Designing a nanobody against a CheX-like domain

A methionine on a helix marks the site, with phenylalanines and leucines around it and a strand bearing a tyrosine nearby. The target is a chemotaxis phosphatase CheX-like domain-containing protein from Opitutae, possibly just one domain of it. All structures and outcomes here are predicted by models, and none has been checked by experiment.

Target sequence: MDNADNPDSGLFAASVGFAGELNGVCYLFISDQFAYYISNRIIDTPIDKPDIDSVRDVCGELANMFAGTFKNALADMGLPSTLTIPTVIQGKRMAISTASTSLQTRYAFEVDSHSIYADLLLAEN

Starting nanobody: QVQLVESGGALVQPGGSLRLSCAASGFTISGTLMRWYRQAPGKEREWVAGMIVGTSLTSYEDSVKGRFTISRDDARNTVYLQMNSLKPEDTAVYYCNVFHPPEYWGQGTQVTVSS

Computed backbone of the complex, before any changes:
């Protein structure tokens, strides 16, 4: 994986793990363009380019929100879980590899002409 | 567009069996959380059974454990609820549900257990 400290290229990967009757991790992949776009709309400041630390925090919050909806859906069927704090990394190309998963699936979303991907990796206890 | 269509609801006698089907379109059920709910007259909708399609994980509400079985047929993109040893208190409209962000519901199918 190339280390790219250029926020004008590449993507953010935000992850939140969950553990309980079912273990897993949710990854949210956000382009640099969208990460700055949505951060500017969420952060109530009249600037075109929020600082990178603020962008990382927003990406983490987005991942928490997505993982939370999955957690709630599981809890509704008697499968409670706990979430980790988010981890956010930035790069040009990233590969995610896990040793043992029962399921890997990708959800794709479009928000204001930006594509966002959420990968859900599950392992049974 | 995501759509769920339930079928198989009927009038049966106590002790009888029914198999409900939930045909999904607009998405592939693999990797989703598929659930059955029911709503009896005058009561709130309650969860009955669920599965994470593509894993061995299934879960059931206590009153149906051992009597109801959730399953799927990936080729037909369909989830089933096999209901055995039916009791009058199982009378309800049964709804199929998918967590495929956002959440989606079917129209429901009526199951009536009566002599």

Residues are numbered sequentially along each chain, without an antibody numbering scheme. At the start, the binder's CDR1 and framework Trp47 meet the target's helical Met77, CDR2 reaches Leu22, Leu79 and Glu124 in the target's loops, and CDR3 spans from the target's Phe66 and Phe70 to its Tyr107 and Phe109. Every replacement is in the binder, and each variant is built from and compared with the working design, the best one so far.

What happens with V53F+G54E+F99R? The variant is far inferior by the score, and the model cannot place it reliably. In CDR2, Val53 and Gly54 only graze the target's Leu103, while Phe99 in CDR3 rests against the target's Thr69, Phe70 and Ala73. Arginine probably suits that largely nonpolar patch poorly, but the three replacements cannot be judged separately.

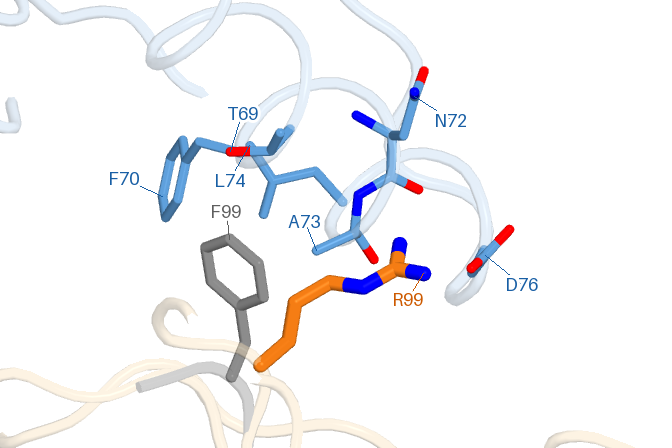
F99R, laid onto the earlier design's pose near target Thr69, Phe70 and Ala73, with the old side chain gray, the new one orange and target residues blue. The close-ups each come from a single predicted structure, whose polar contacts are dashed; some don't hold up in repeat predictions, and the text doesn't count them.

How does L57I in CDR2 fare? It is superior by the score and becomes the working design. Leu57 lies against the target's Leu22 and Leu79 and makes a backbone hydrogen bond to Glu124, whereas Ile57 only brushes all three. These lighter contacts do not explain the gain, though a side chain that branches closer to the backbone may help shape the loop.

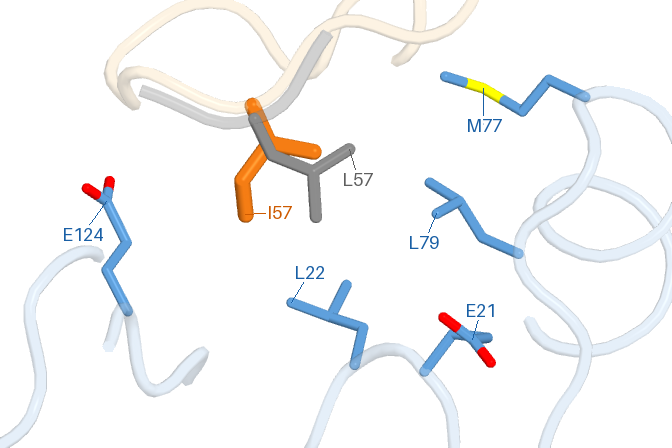
L57I beside target Leu22, Leu79 and Glu124.

What comes of G54Y+T55H+I57Y, all in CDR2? By the score this is far inferior, with no dependable model of the complex. In the working design, Thr55 sits against the target's Leu103 and Glu124, and Gly54 and Ile57 touch the target lightly. Three new rings may crowd the loop, though no single one can be blamed.

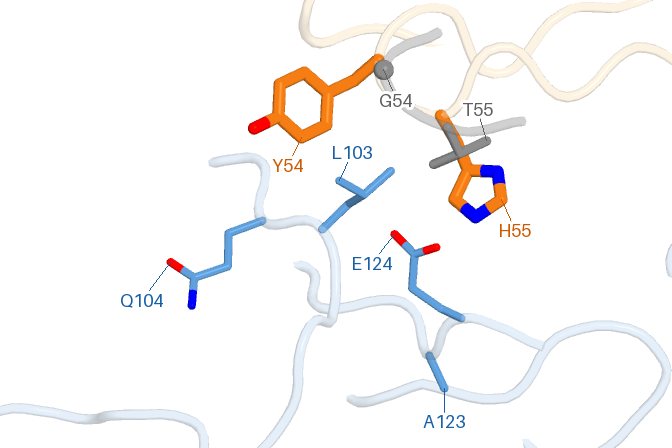
T55H and G54Y near target Leu103 and Glu124.

And F99K on its own? The result is far inferior by the score, and its position on the target is uncertain. Lysine replaces the flat ring lying over the target's Thr69, Phe70 and Ala73 with a flexible, charged chain. The likely costs are lost hydrophobic contact and a charge drawn away from water.

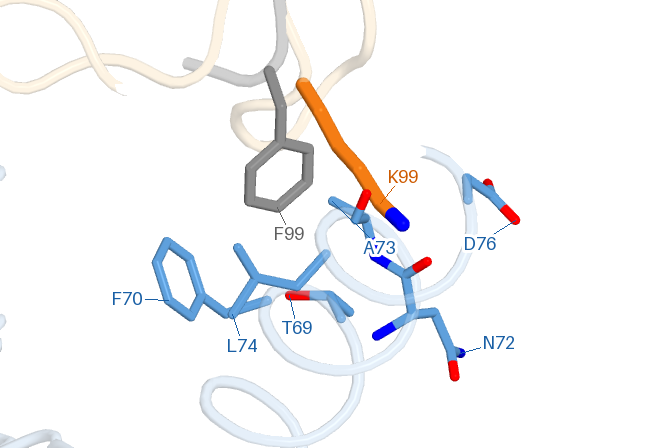
F99K laid onto the earlier design's pose, near target Thr69, Phe70 and Ala73.

What does T32S do in CDR1? The score rates it inferior. Thr32 grazes the target's Tyr107, while Ser32, a methyl group smaller, makes no lasting contact. The binder's His100 settles against Tyr107 in this variant, evidently without compensating. So small a lost contact is only a partial explanation.

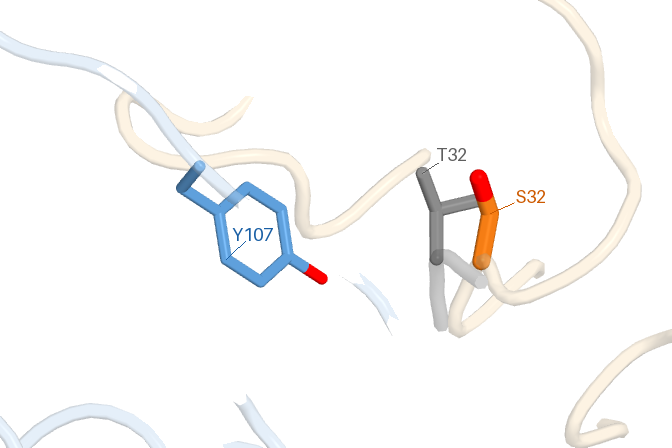
T32S next to target Tyr107.

How about S30G+L33V+T55G? This variant is far inferior by the score and has no reliable placement. Ser30 in CDR1 skims the target's Thr105, Leu33 nestles among its Phe70, Ala73, Leu74 and Met77, and Thr55 in CDR2 meets its Leu103 and Glu124. Valine may be too short, and two glycines may loosen the loops, but these effects are entangled.

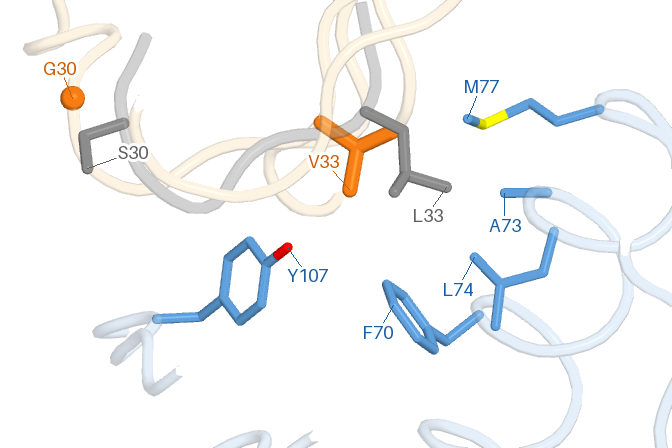
L33V and S30G, with target Phe70, Leu74, Met77 and Tyr107.

Where does L33I+I57L+H100F lead? It comes out far inferior by the score. Ile33 keeps the target's Phe70 and Leu74 but gives up Ala73 and Met77, and the restored Leu57 leans on the target's Leu22. In CDR3, Phe100 makes faint contact with the target's Phe70 and Tyr107 where histidine had nothing steady, while the binder's Pro101 loses Tyr107 and Phe109. Thinner coverage of both helix and strand may be responsible, and undoing L57I may add to the cost.

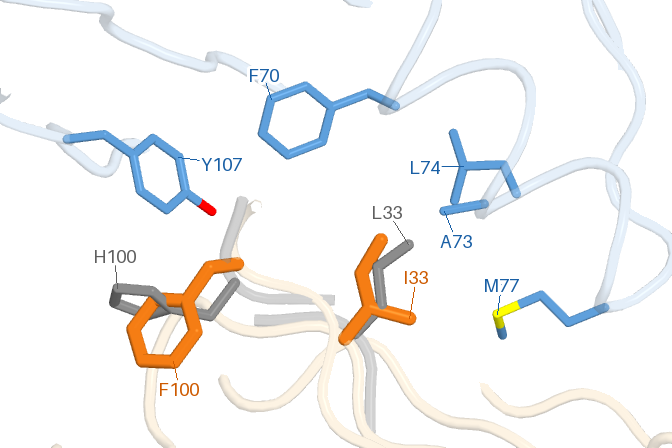
L33I and H100F, with target Phe70, Leu74, Met77 and Tyr107.

What is the effect of R35V in CDR1? It is inferior by the score. Arg35 lies along the target's Met77 and donates a hydrogen bond to the backbone of Ala73, while the short valine scarcely reaches Met77. The binder's Gly31 shifts its backbone hydrogen bond from the target's Tyr107 to Thr105, and Phe99 adds contact with Phe66 and Tyr107. These adjustments apparently do not make up for arginine's reach.

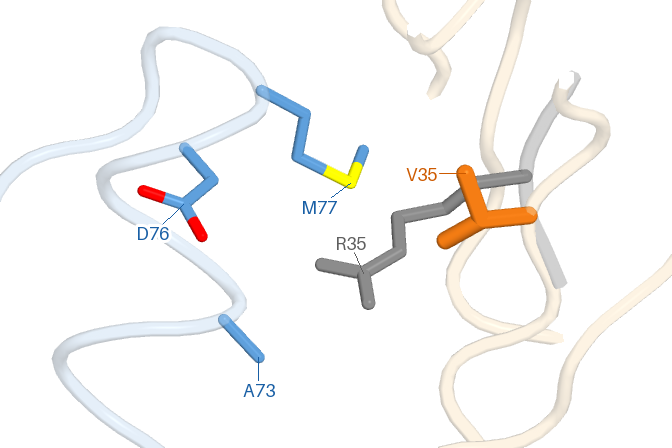
R35V facing target Ala73, Asp76 and Met77.

What follows from T32S+H100Y+E103D? The combination is superior by the score, and all three replacements enter the working design. Unlike His100, Tyr100 lies against the target's Tyr107 and Phe109 and hydrogen-bonds to the backbone of Ala108. Ser32 brushes the target's Thr105 instead of Tyr107, and the binder's CDR3 position 103 has no stable contact as either glutamate or aspartate.

Elsewhere, the hydrogen bond from the binder's Gly31 moves to Thr105, Ser59 gains Met77 and Phe99 gains Phe66, while Leu33 loses Leu74 and Arg35 loses its bond to Ala73. Tyrosine's pairing of a ring with a hydrogen bond is a plausible source of the gain, especially as T32S alone is inferior, but no variant isolates it.

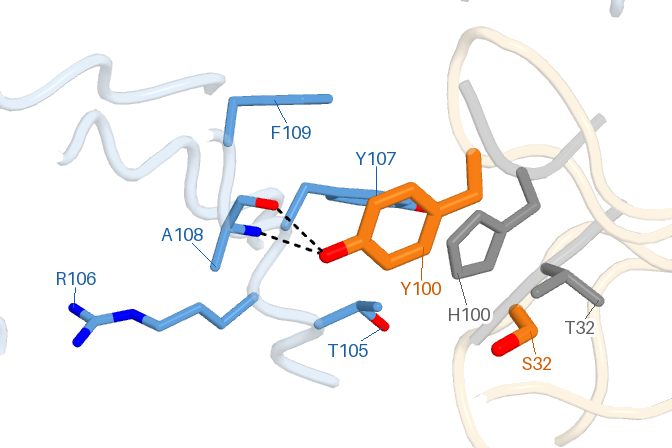
H100Y and T32S along target Thr105, Tyr107, Ala108 and Phe109.

How does F99V compare? It is far inferior by the score. Phe99 now spans the target's Phe66, Thr69, Phe70, Ala73 and Tyr107, of which valine retains only Phe70 and Ala73. The binder's Leu33 trades Phe70 for Leu74, Pro101 picks up Phe70, and Ile52 gains Leu122. Taken with F99K, this suggests that the position needs a broad side chain as well as a nonpolar one.

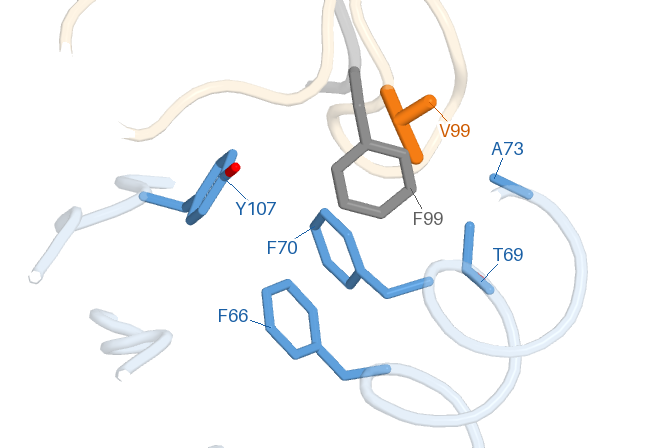
F99V among target Phe66, Thr69, Phe70, Ala73 and Tyr107.

What about S32T+L33I+T58I? The score places it far below the working design. Ile33 keeps the target's Phe70 but loses Met77, Thr32 grazes Tyr107 instead of Thr105, and position 58 in CDR2 forms no lasting contact either way. The binder's Arg35 regains Ala73 and forms a salt bridge with the target's Asp76, yet Ile52 loses Leu22, Thr55 loses Glu124 and Phe99 loses Phe66. Both variants containing L33I lose its Met77 contact, which casts suspicion on that replacement without isolating it.

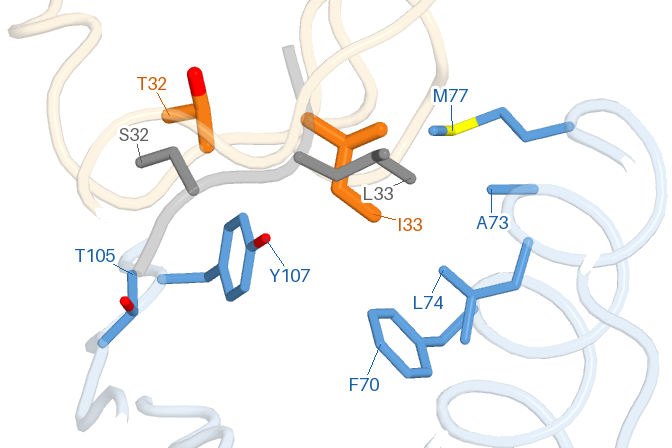
L33I and S32T, with target Phe70, Met77, Thr105 and Tyr107.

What does G50Y bring to CDR2? A far inferior result by the score, and a complex that cannot be modelled with confidence. Gly50 just touches the target's Met77, which is already flanked by the binder's Leu33, Arg35, Trp47 and Ser59. A tyrosine ring probably takes up space that the methionine needs.

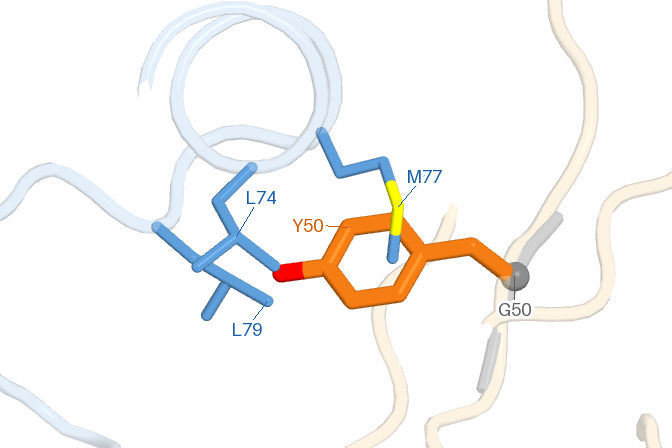
G50Y laid onto the earlier design's pose, near target Leu74, Met77 and Leu79.

How does I57F turn out? By the score it is inferior. Ile57 lightly touches the target's Glu21, Leu22, Leu79 and Glu124, while Phe57 presses on Leu22 alone. The binder's Ile52 gains Leu122, but Ser56 loses its side-chain hydrogen bond to Glu124, perhaps because the ring displaces the loop. As with leucine, firmer contact at this position does not mean a better design.

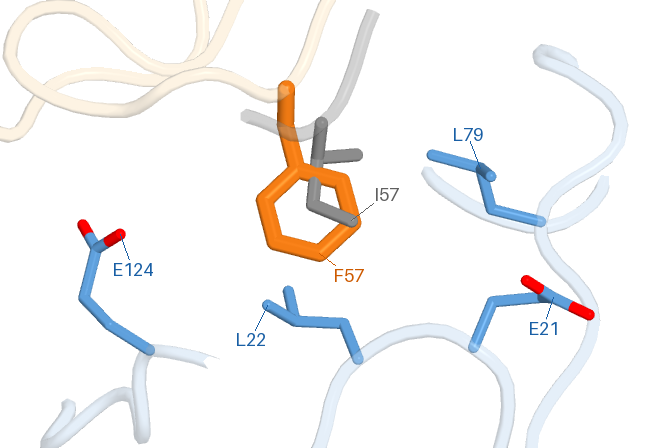
I57F beside target Glu21, Leu22, Leu79 and Glu124.

What changes with S59T in CDR2? The variant is far inferior by the score. Threonine, like serine, hydrogen-bonds to the backbone of the target's Met77 and rests against Met77 and Leu79. The binder's Thr55 loses Glu124, while Ile52 gains Leu122 and Pro101 gains Phe109. The extra methyl may strain a close fit, but the contacts do not account for so large a drop.

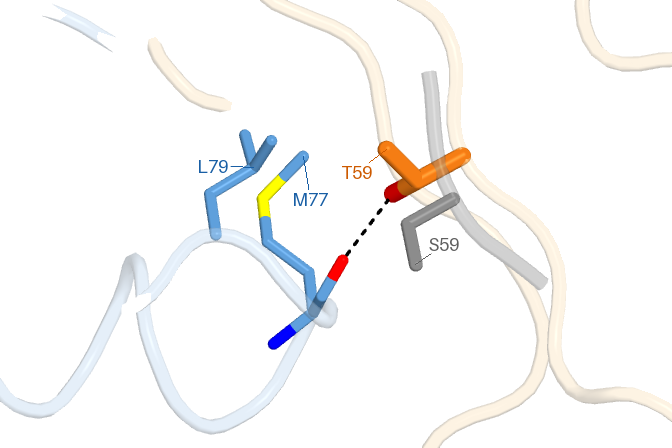
S59T next to target Met77 and Leu79.

And Y100W in CDR3? Tryptophan is inferior to tyrosine by the score. It keeps the target's Tyr107 but loses both Phe109 and the hydrogen bond to the backbone of Ala108. The larger ring system has no hydroxyl and seems a poorer match for this strand.

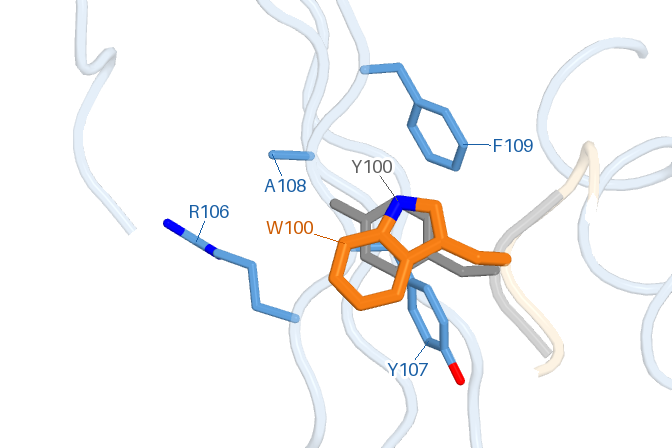
Y100W along target Tyr107, Ala108 and Phe109.

What is the result of S32N in CDR1? It is about level by the score, so the working design keeps serine. Ser32 grazes the target's Thr105, and Asn32 grazes both Thr105 and Tyr107. Either small polar residue seems acceptable at this lightly engaged position.

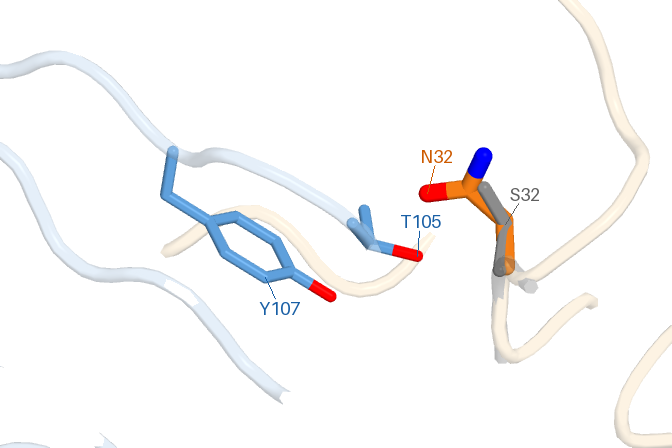
S32N near target Thr105 and Tyr107.

How does R35A fare? It proves far inferior by the score, and no trustworthy arrangement with the target emerges. In the working design, Arg35 lies against the target's Met77 without its earlier bond to Ala73. Since both valine and alanine are inferior, the long side chain itself probably matters, perhaps by covering the methionine.

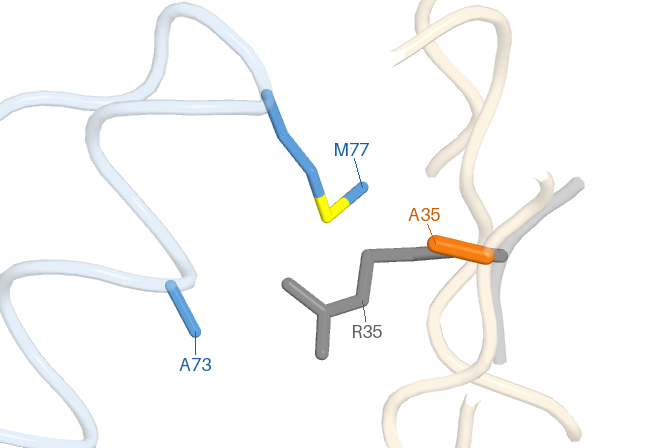
R35A facing target Ala73 and Met77.

The best design overall carries T32S+L57I+H100Y+E103D. It is far superior to the starting nanobody by the score, and its predicted interface is moderately confident.

Final nanobody: QVQLVESGGALVQPGGSLRLSCAASGFTISGSLMRWYRQAPGKEREWVAGMIVGTSITSYEDSVKGRFTISRDDARNTVYLQMNSLKPEDTAVYYCNVFYPPDYWGQGTQVTVSS

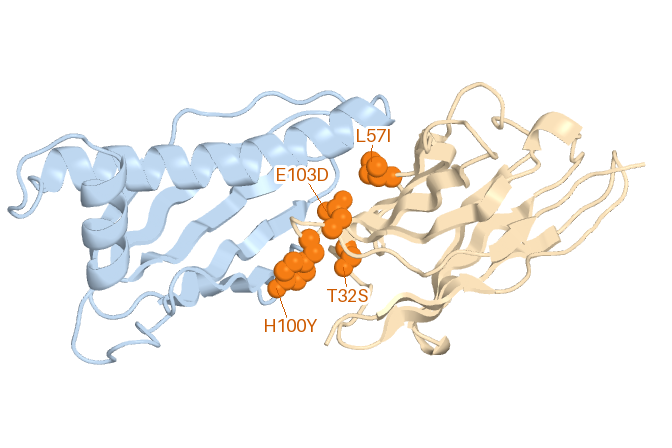
The whole final complex, with the target pale blue, the binder pale orange and side chains that differ from the start as orange spheres.

What, then, does this target want from a binder? The predictions favor a close enclosure of the target's Met77, with the binder's Leu33, Trp47 and long Arg35 around it, a small Ser59 bonding to its backbone, and Gly50 leaving room. They favor a broad nonpolar ring at binder position 99, over the target's Phe66, Thr69, Phe70, Ala73 and Tyr107. Beside it, they prefer tyrosine at 100, which meets the target's Tyr107 and Phe109 and bonds to the backbone of Ala108. In CDR2 they favor isoleucine at 57, in a loop that keeps Thr55 and Ser56 against the target's Glu124. Binder position 32 takes serine or asparagine about equally well.

The predictions disfavor positive charge or a small side chain at binder position 99, shortening at 35, added bulk at 50, 57 or 59, and tryptophan at 100. Valine and isoleucine at 33 also look unpromising, although they appear only alongside other replacements.